The target is a Lactobacillaceae protein of the ribosomal L7Ae/L30e/S12e/Gadd45 family. Its modelled binding site is a largely helical surface where a hydrophobic patch is bordered by mostly positive side chains. The binder is a 125-residue nanobody.

Target sequence: MNNQKYLNLIGIAKRAGKVVTGEAIILNAIRKHHVALLIIASDTGQATTKKFIDKAGSYNVTYHHLITRQQLSDAIGAPRTMIGITDRGFAKKLTEIKNN

Starting nanobody: QVQLVESGGGVVQPGRSLRLSCAASGSISSLLLMGWYRQAPGKQRELVASIIGFTDDKNYADSVKGRFTISRDNSKNTMYLQMNSLKPEDTAVYYCYADVEEYDDSGNLVFENYWGQGTQVTVSS

The target's helices contribute Lys5, Asn8, Leu9, Ile12, Lys14, Arg15, Ala16, Gly89, Phe90 and Lys93 to the site, and its loops add Gly17, Lys18 and Asp87. Numbering runs sequentially along each chain and follows no antibody scheme.

Both the structures and the effects of each replacement come from computer prediction, not measurement. Every step makes two replacements in the baseline, the best nanobody so far.

## Step 1: positions 52 and 99

Tyrosine in place of Ile52 and tryptophan in place of Asp99 shift predicted binding very unfavorably. In the baseline, Ile52 rests against the target's Ala16, Lys18 and Phe90, while Asp99 touches target Ile12 and forms a salt bridge with Arg15. The variant cannot be placed reliably, so crowding by the rings and loss of the charge pair are only plausible explanations. Neither replacement is kept.

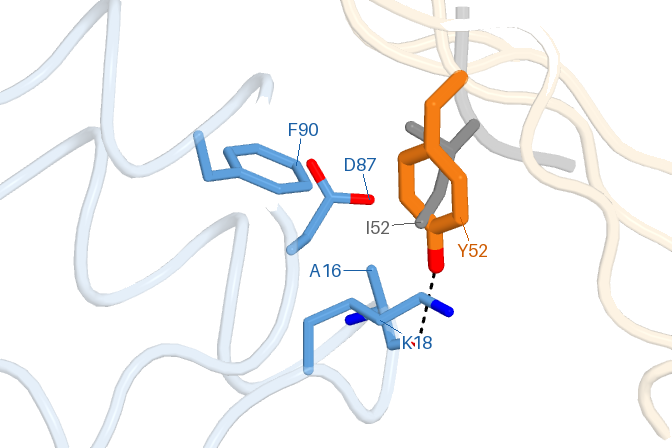
Tyrosine (orange, new) in place of Ile52 (gray, old), with target Ala16, Lys18, Asp87 and Phe90 in blue. Here and below, any dashes link polar atoms that lie close in one sampled model; the text follows the consensus of the predictions, so the two can differ.

## Step 2: positions 109 and 111

Given aspartate in place of Leu109 and tryptophan in place of Phe111, the model expects greatly diminished binding. Leu109 hydrogen-bonds to target Lys5 through its backbone, and Phe111 lies among the target's Lys5, Leu9, Ile12, Lys93 and Ile97. No dependable arrangement emerges for the variant. Tryptophan may be too large here, but its effect cannot be separated from the aspartate's. The baseline stands.

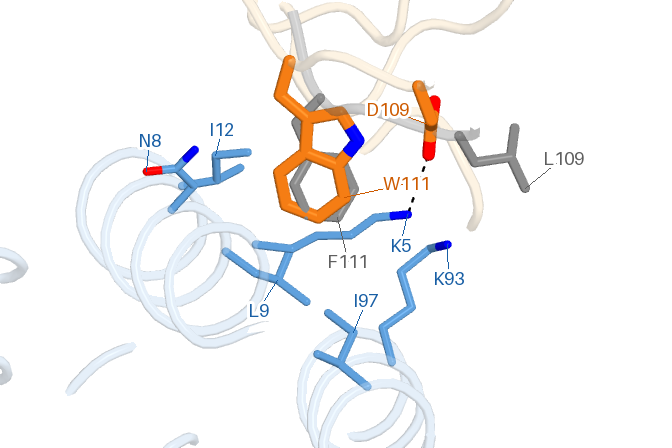
Tryptophan in place of Phe111 and aspartate in place of Leu109, with target Lys5, Leu9, Ile12 and Lys93.

## Step 3: positions 57 and 109

Glutamine in place of Asp57, with glutamate in place of Leu109, is a predicted regression from the baseline. Position 57 trades its salt bridge with target Lys18 for a hydrogen bond, while position 109 keeps its backbone bond to target Lys5. The charge pair may be worth more than relief from the nearby negative charge of target Asp87. Both replacements are dropped.

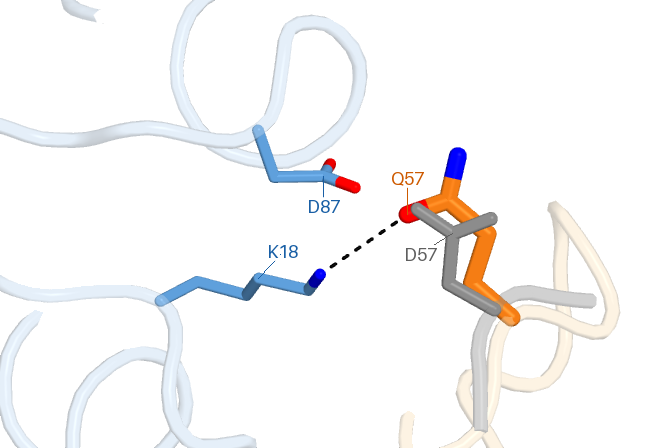
Glutamine in place of Asp57, with target Lys18 and Asp87.

## Step 4: positions 57 and 99

Serine in place of Asp57 and valine in place of Asp99, introduced into the baseline, sharply weaken modelled binding. Serine hydrogen-bonds to target Lys18 and valine still touches target Ile12, but both salt bridges disappear. The binder's Tyr37, Ser50 and Asn113 gain hydrogen bonds around target Arg15 and Ala16, while its Leu32, Leu33 and Ile52 lose some packing. The new bonds apparently do not cover these losses, and the variant is set aside.

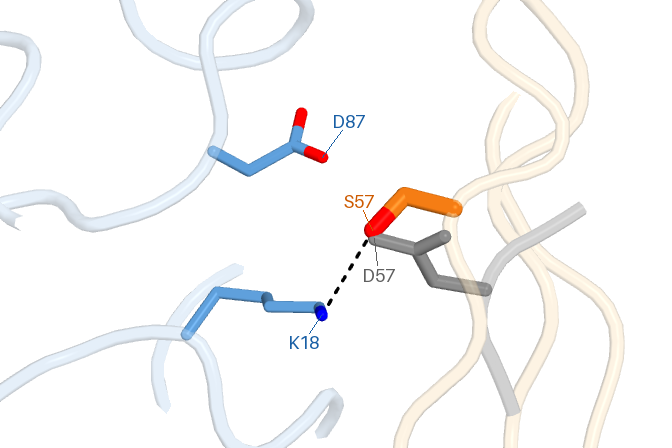
Serine in place of Asp57, with target Lys18 and Asp87.

## Step 5: positions 32 and 101

With phenylalanine in place of Leu32 and tryptophan in place of Glu101, expected binding is much poorer. Leu32 normally meets target Ile12, and Glu101 pairs with target Lys5 and Lys93. Adding bulk while removing an acid from between two lysines could be costly, although the variant's placement is too uncertain to show this. The starting design remains the baseline.

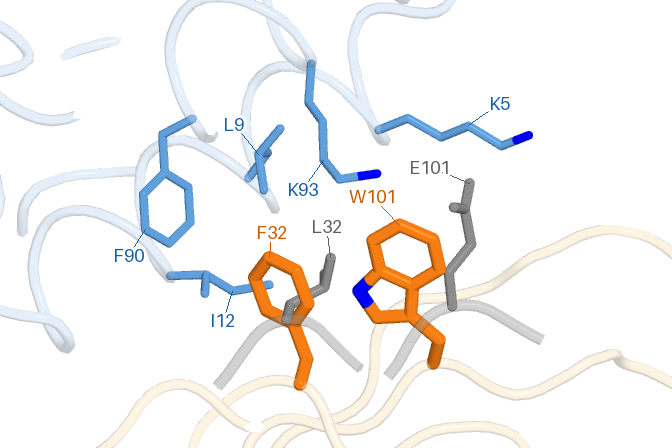
Phenylalanine in place of Leu32 and tryptophan in place of Glu101, with target Lys5, Ile12 and Lys93.

## Step 6: positions 54 and 57

Tryptophan in place of Phe54, with glutamate in place of Asp57, is a predicted improvement on the baseline. Tryptophan still covers target Gly89 and Phe90, leaves Lys93, and adds a hydrogen bond to Asp87, for which phenylalanine's ring has no donor. The longer glutamate keeps the salt bridge with target Lys18 and now also lies against that residue, though it remains near Asp87.

Elsewhere, binder Tyr37 and Asn59 gain contact with target Arg15 and Gly17 respectively, and binder Tyr97 loses its hydrogen bond to Arg15. Either replacement could account for the gain, and both are carried forward.

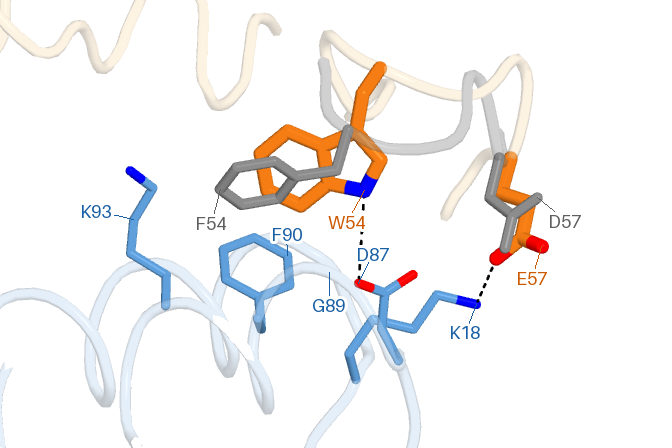
Tryptophan in place of Phe54 and glutamate in place of Asp57, with target Lys18, Asp87, Gly89 and Phe90.

## Step 7: positions 52 and 59

Leucine in place of Ile52 and histidine in place of Asn59 leave predicted binding about where it is. Leucine retains target Phe90 but gives up Ala16 and Lys18. Histidine stays against target Ala16 and Gly17 without asparagine's hydrogen bond to the Arg15 backbone. Those lost contacts appear dispensable in this combination, but with no clear gain the baseline is unchanged.

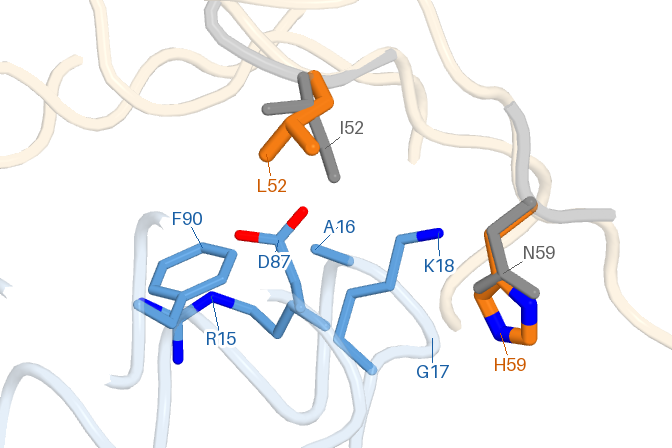
Leucine in place of Ile52 and histidine in place of Asn59, with target Arg15, Ala16, Gly17, Lys18 and Phe90.

## Step 8: positions 50 and 111

Given alanine in place of Ser50 and leucine in place of Phe111, the model expects improved binding. Alanine loses serine's hydrogen bond to the backbone of target Arg15 and only grazes that residue. Leucine keeps target Lys5 and Leu9 and picks up Asn8, withdrawing from Ile12, Lys93 and Ile97.

Binder Trp54 now reaches target Lys93, while binder Tyr37 and Tyr97 no longer press against target Arg15. Smaller side chains may let the loops settle better, but the contacts alone do not explain the gain. Both replacements join the baseline.

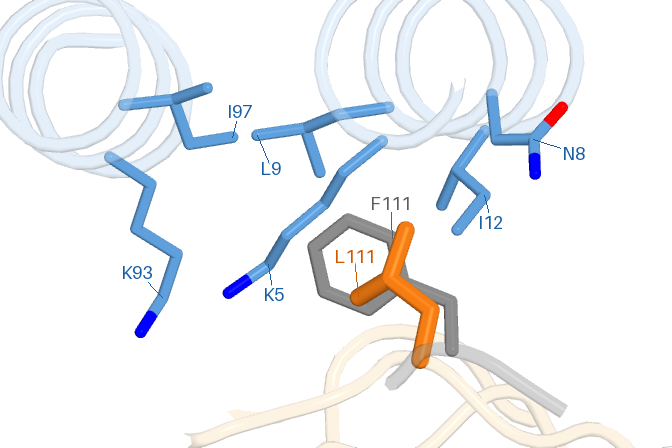
Leucine in place of Phe111, with target Lys5, Asn8, Leu9, Ile12, Lys93 and Ile97.

## Step 9: positions 99 and 111

Glutamate in place of Asp99, with tyrosine in place of Leu111, is a large computed regression. Glutamate preserves both the contact with target Ile12 and the salt bridge with Arg15. Tyrosine keeps target Lys5 and Leu9 and exchanges Asn8 for Ile12. Such similar contacts leave the drop unexplained, although both new side chains are larger and may strain the fit. Neither is retained.

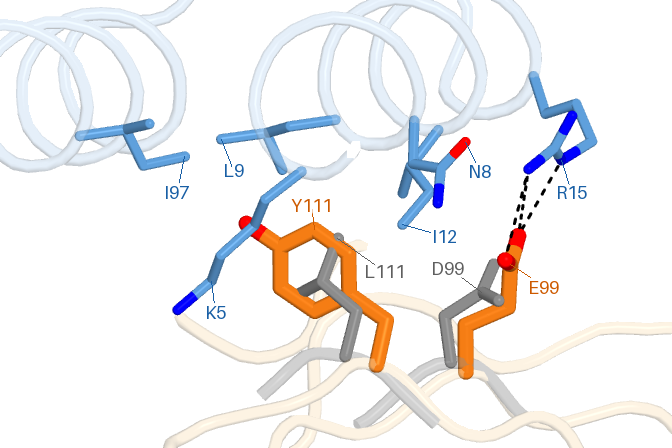
Tyrosine in place of Leu111 and glutamate in place of Asp99, with target Lys5, Asn8, Leu9, Ile12 and Arg15.

## Step 10: positions 99 and 109

Glutamate in place of Asp99 and serine in place of Leu109 move modelled binding far in the unfavorable direction. The nanobody shifts on the target. Position 99 leaves target Ile12 and Arg15 to hydrogen-bond with the backbone of Glu23 and Ala24, close to Glu23's like charge. Position 109 leaves target Lys5 for Gly45 and Thr81.

Binder Trp54 also loses its bond to target Asp87, and binder Leu111 its contact with target Asn8. A second setback involving glutamate at 99 suggests that length matters there, without isolating it. The baseline holds.

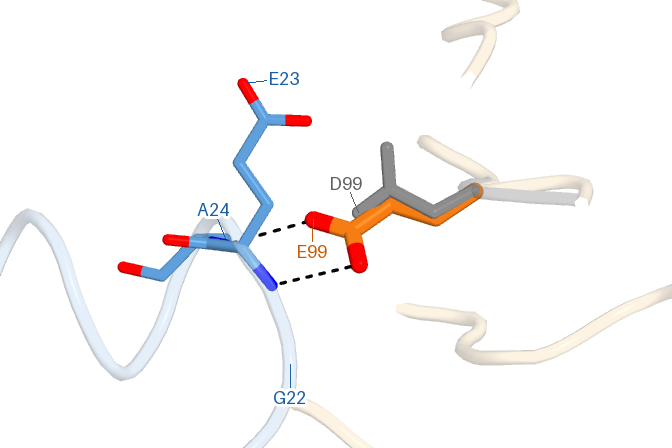
Glutamate in place of Asp99, with the old binder laid onto the new pose beside target Gly22, Glu23 and Ala24.

## Step 11: positions 54 and 109

With isoleucine in place of Trp54 and aspartate in place of Leu109, expected binding falls steeply. Tryptophan spans the target's Asp87, Gly89, Phe90 and Lys93, whereas isoleucine finds no lasting partner. Aspartate only brushes target Lys5, losing the backbone bond. Binder Glu57 also loses its packing against target Lys18, though binder Tyr97 regains target Arg15. A broad ring probably covers the surface at Gly89 better than a short branched chain does. The pair is discarded.

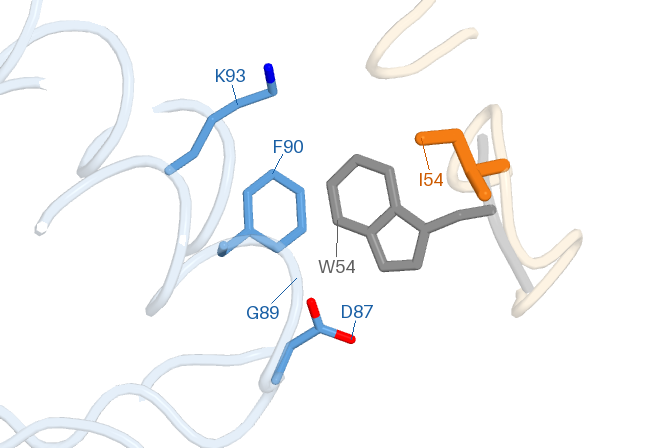
Isoleucine in place of Trp54, with target Asp87, Gly89, Phe90 and Lys93.

## Step 12: positions 54 and 111

Phenylalanine in place of both Trp54 and Leu111 marks a major predicted decline from the baseline. Both rings resume their starting contacts, so position 54 loses its hydrogen bond to target Asp87, and position 111 trades target Asn8 for Ile12, Lys93 and Ile97. The binder's Thr55, Asn59 and Tyr97 gain contacts, while its Leu32, Leu47 and Glu57 lose some.

Since binder Ala50 and Glu57 are still present, the result shows that Trp54, Leu111 or both matter to the prediction. Both stay.

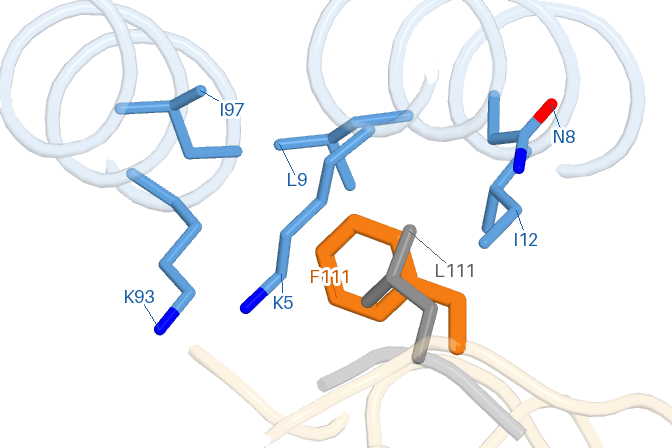
Phenylalanine in place of Leu111, with target Lys5, Asn8, Leu9, Ile12, Lys93 and Ile97.

## Step 13: positions 99 and 109

Leucine in place of Asp99 and glutamine in place of Leu109, put into the baseline, greatly reduce predicted binding. There is no trustworthy structure from which to read new contacts. Leucine cannot reproduce aspartate's salt bridge with target Arg15, a likely cost, whereas glutamine could in principle keep the backbone bond to target Lys5. Neither is adopted.

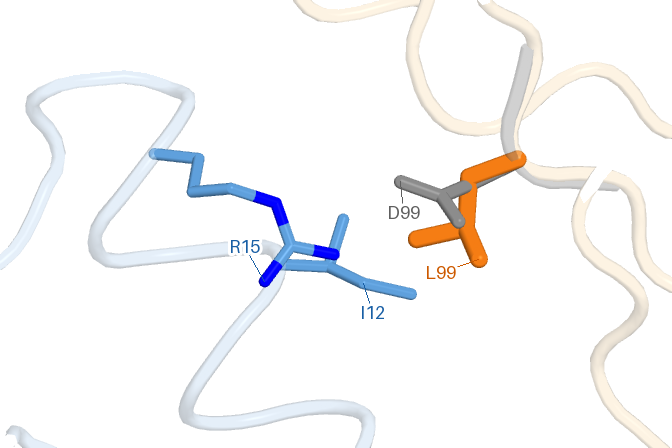
Leucine in place of Asp99, with the variant laid onto the earlier design's pose beside target Ile12 and Arg15.

## Step 14: positions 57 and 109

Given aspartate in place of Glu57 and isoleucine in place of Leu109, the model expects essentially unaltered binding. Aspartate keeps both the packing and the salt bridge with target Lys18, and isoleucine keeps the backbone bond to target Lys5. Binder Glu101 loses its salt bridge with that same Lys5 at little apparent cost. Either acid seems to serve at 57, which hints that tryptophan is the larger contributor in step 6. The baseline retains Glu57 and Leu109.

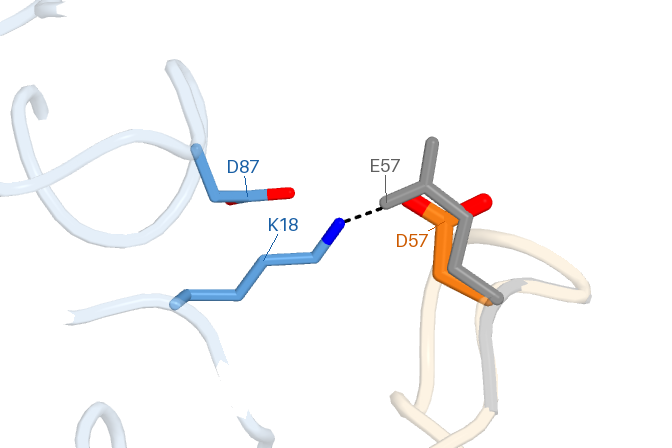
Aspartate in place of Glu57, with target Lys18 and Asp87.

## Step 15: positions 32 and 33

Tyrosine in place of Leu32, with isoleucine in place of Leu33, is a severe regression in computed binding. In the baseline, Leu32 touches target Ile12 and Lys93, and Leu33 sits against target Ile12, Arg15 and Ala16. The variant has no well-defined position on the target. The larger ring or the altered branching may disturb a close fit around Ile12. Both leucines remain.

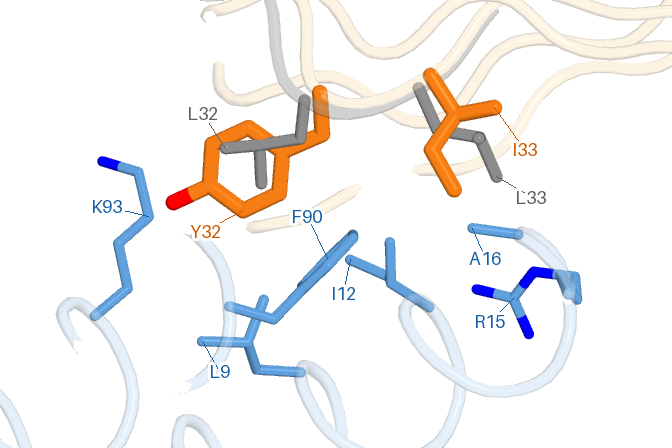
Isoleucine in place of Leu33 and tyrosine in place of Leu32, with target Ile12, Arg15, Ala16 and Lys93.

## Step 16: positions 55 and 113

Asparagine in place of Thr55 and arginine in place of Asn113 shift predicted binding favorably. Neither old residue makes a consistent contact in the baseline. Asn55 now hydrogen-bonds to target Asp87, and Arg113 lies against target Arg15 despite their like charges. Arginines can stack through their flat guanidinium groups, so this contact may help, or it may simply be tolerated alongside the new hydrogen bond. Both replacements are kept.

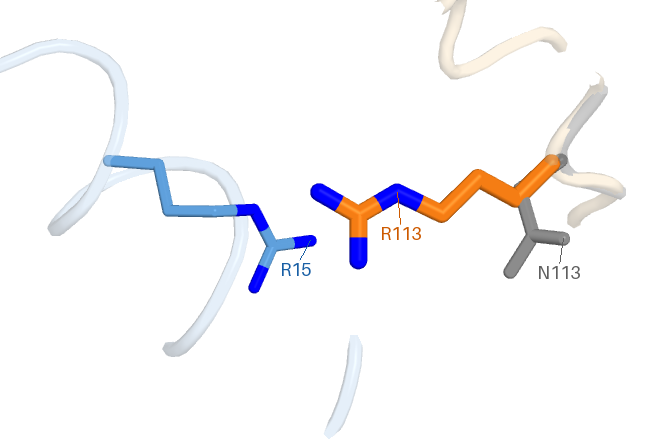
Arginine in place of Asn113, with target Arg15.

## The resulting design

The design from step 16 is the best overall, with a confidently modelled interface and far better predicted binding than the start. It carries Ala50, Trp54, Asn55, Glu57, Leu111 and Arg113.

Final nanobody: QVQLVESGGGVVQPGRSLRLSCAASGSISSLLLMGWYRQAPGKQRELVAAIIGWNDEKNYADSVKGRFTISRDNSKNTMYLQMNSLKPEDTAVYYCYADVEEYDDSGNLVLERYWGQGTQVTVSS

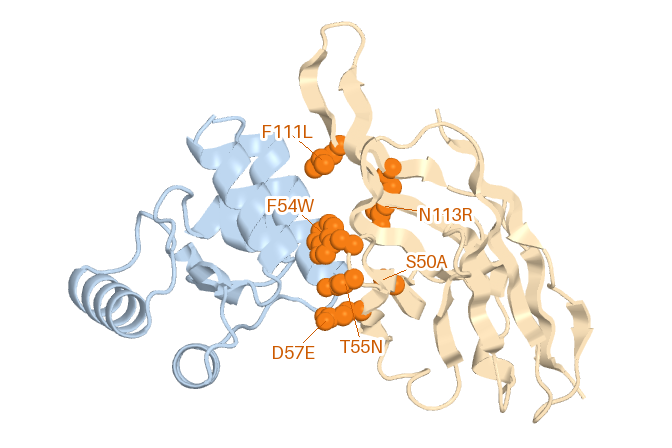
The whole final complex, with the target in pale blue, the binder in pale orange and side chains that differ from the start as orange spheres.

## What the target wants

Because the replacements come in pairs, preferences at single positions are inferences. The predictions favor acids facing the target's positive side chains: binder Asp99 at target Arg15, either acid at binder position 57 for target Lys18, and binder Glu101 near target Lys5 and Lys93.

For packing, they favor moderately sized aliphatic residues: binder Leu32 and Leu33 around target Ile12, binder Leu111 against target Leu9, and isoleucine or leucine at binder position 52 against target Phe90. A large ring suits binder position 54, where tryptophan covers target Gly89 and Phe90 and joins binder Asn55 in hydrogen-bonding to target Asp87. Binder position 109 contacts the target through its backbone and accepts leucine or isoleucine. Binder Ala50 and Arg113 accompany gains, but their own contributions are unresolved.

The predictions disfavor variants that replace binder Asp99, even with glutamate, remove the charge at 57 or 101, or put a polar or charged side chain at 109. They also argue against giving up the tryptophan at 54 and against aromatic rings at 32, 52 or 111.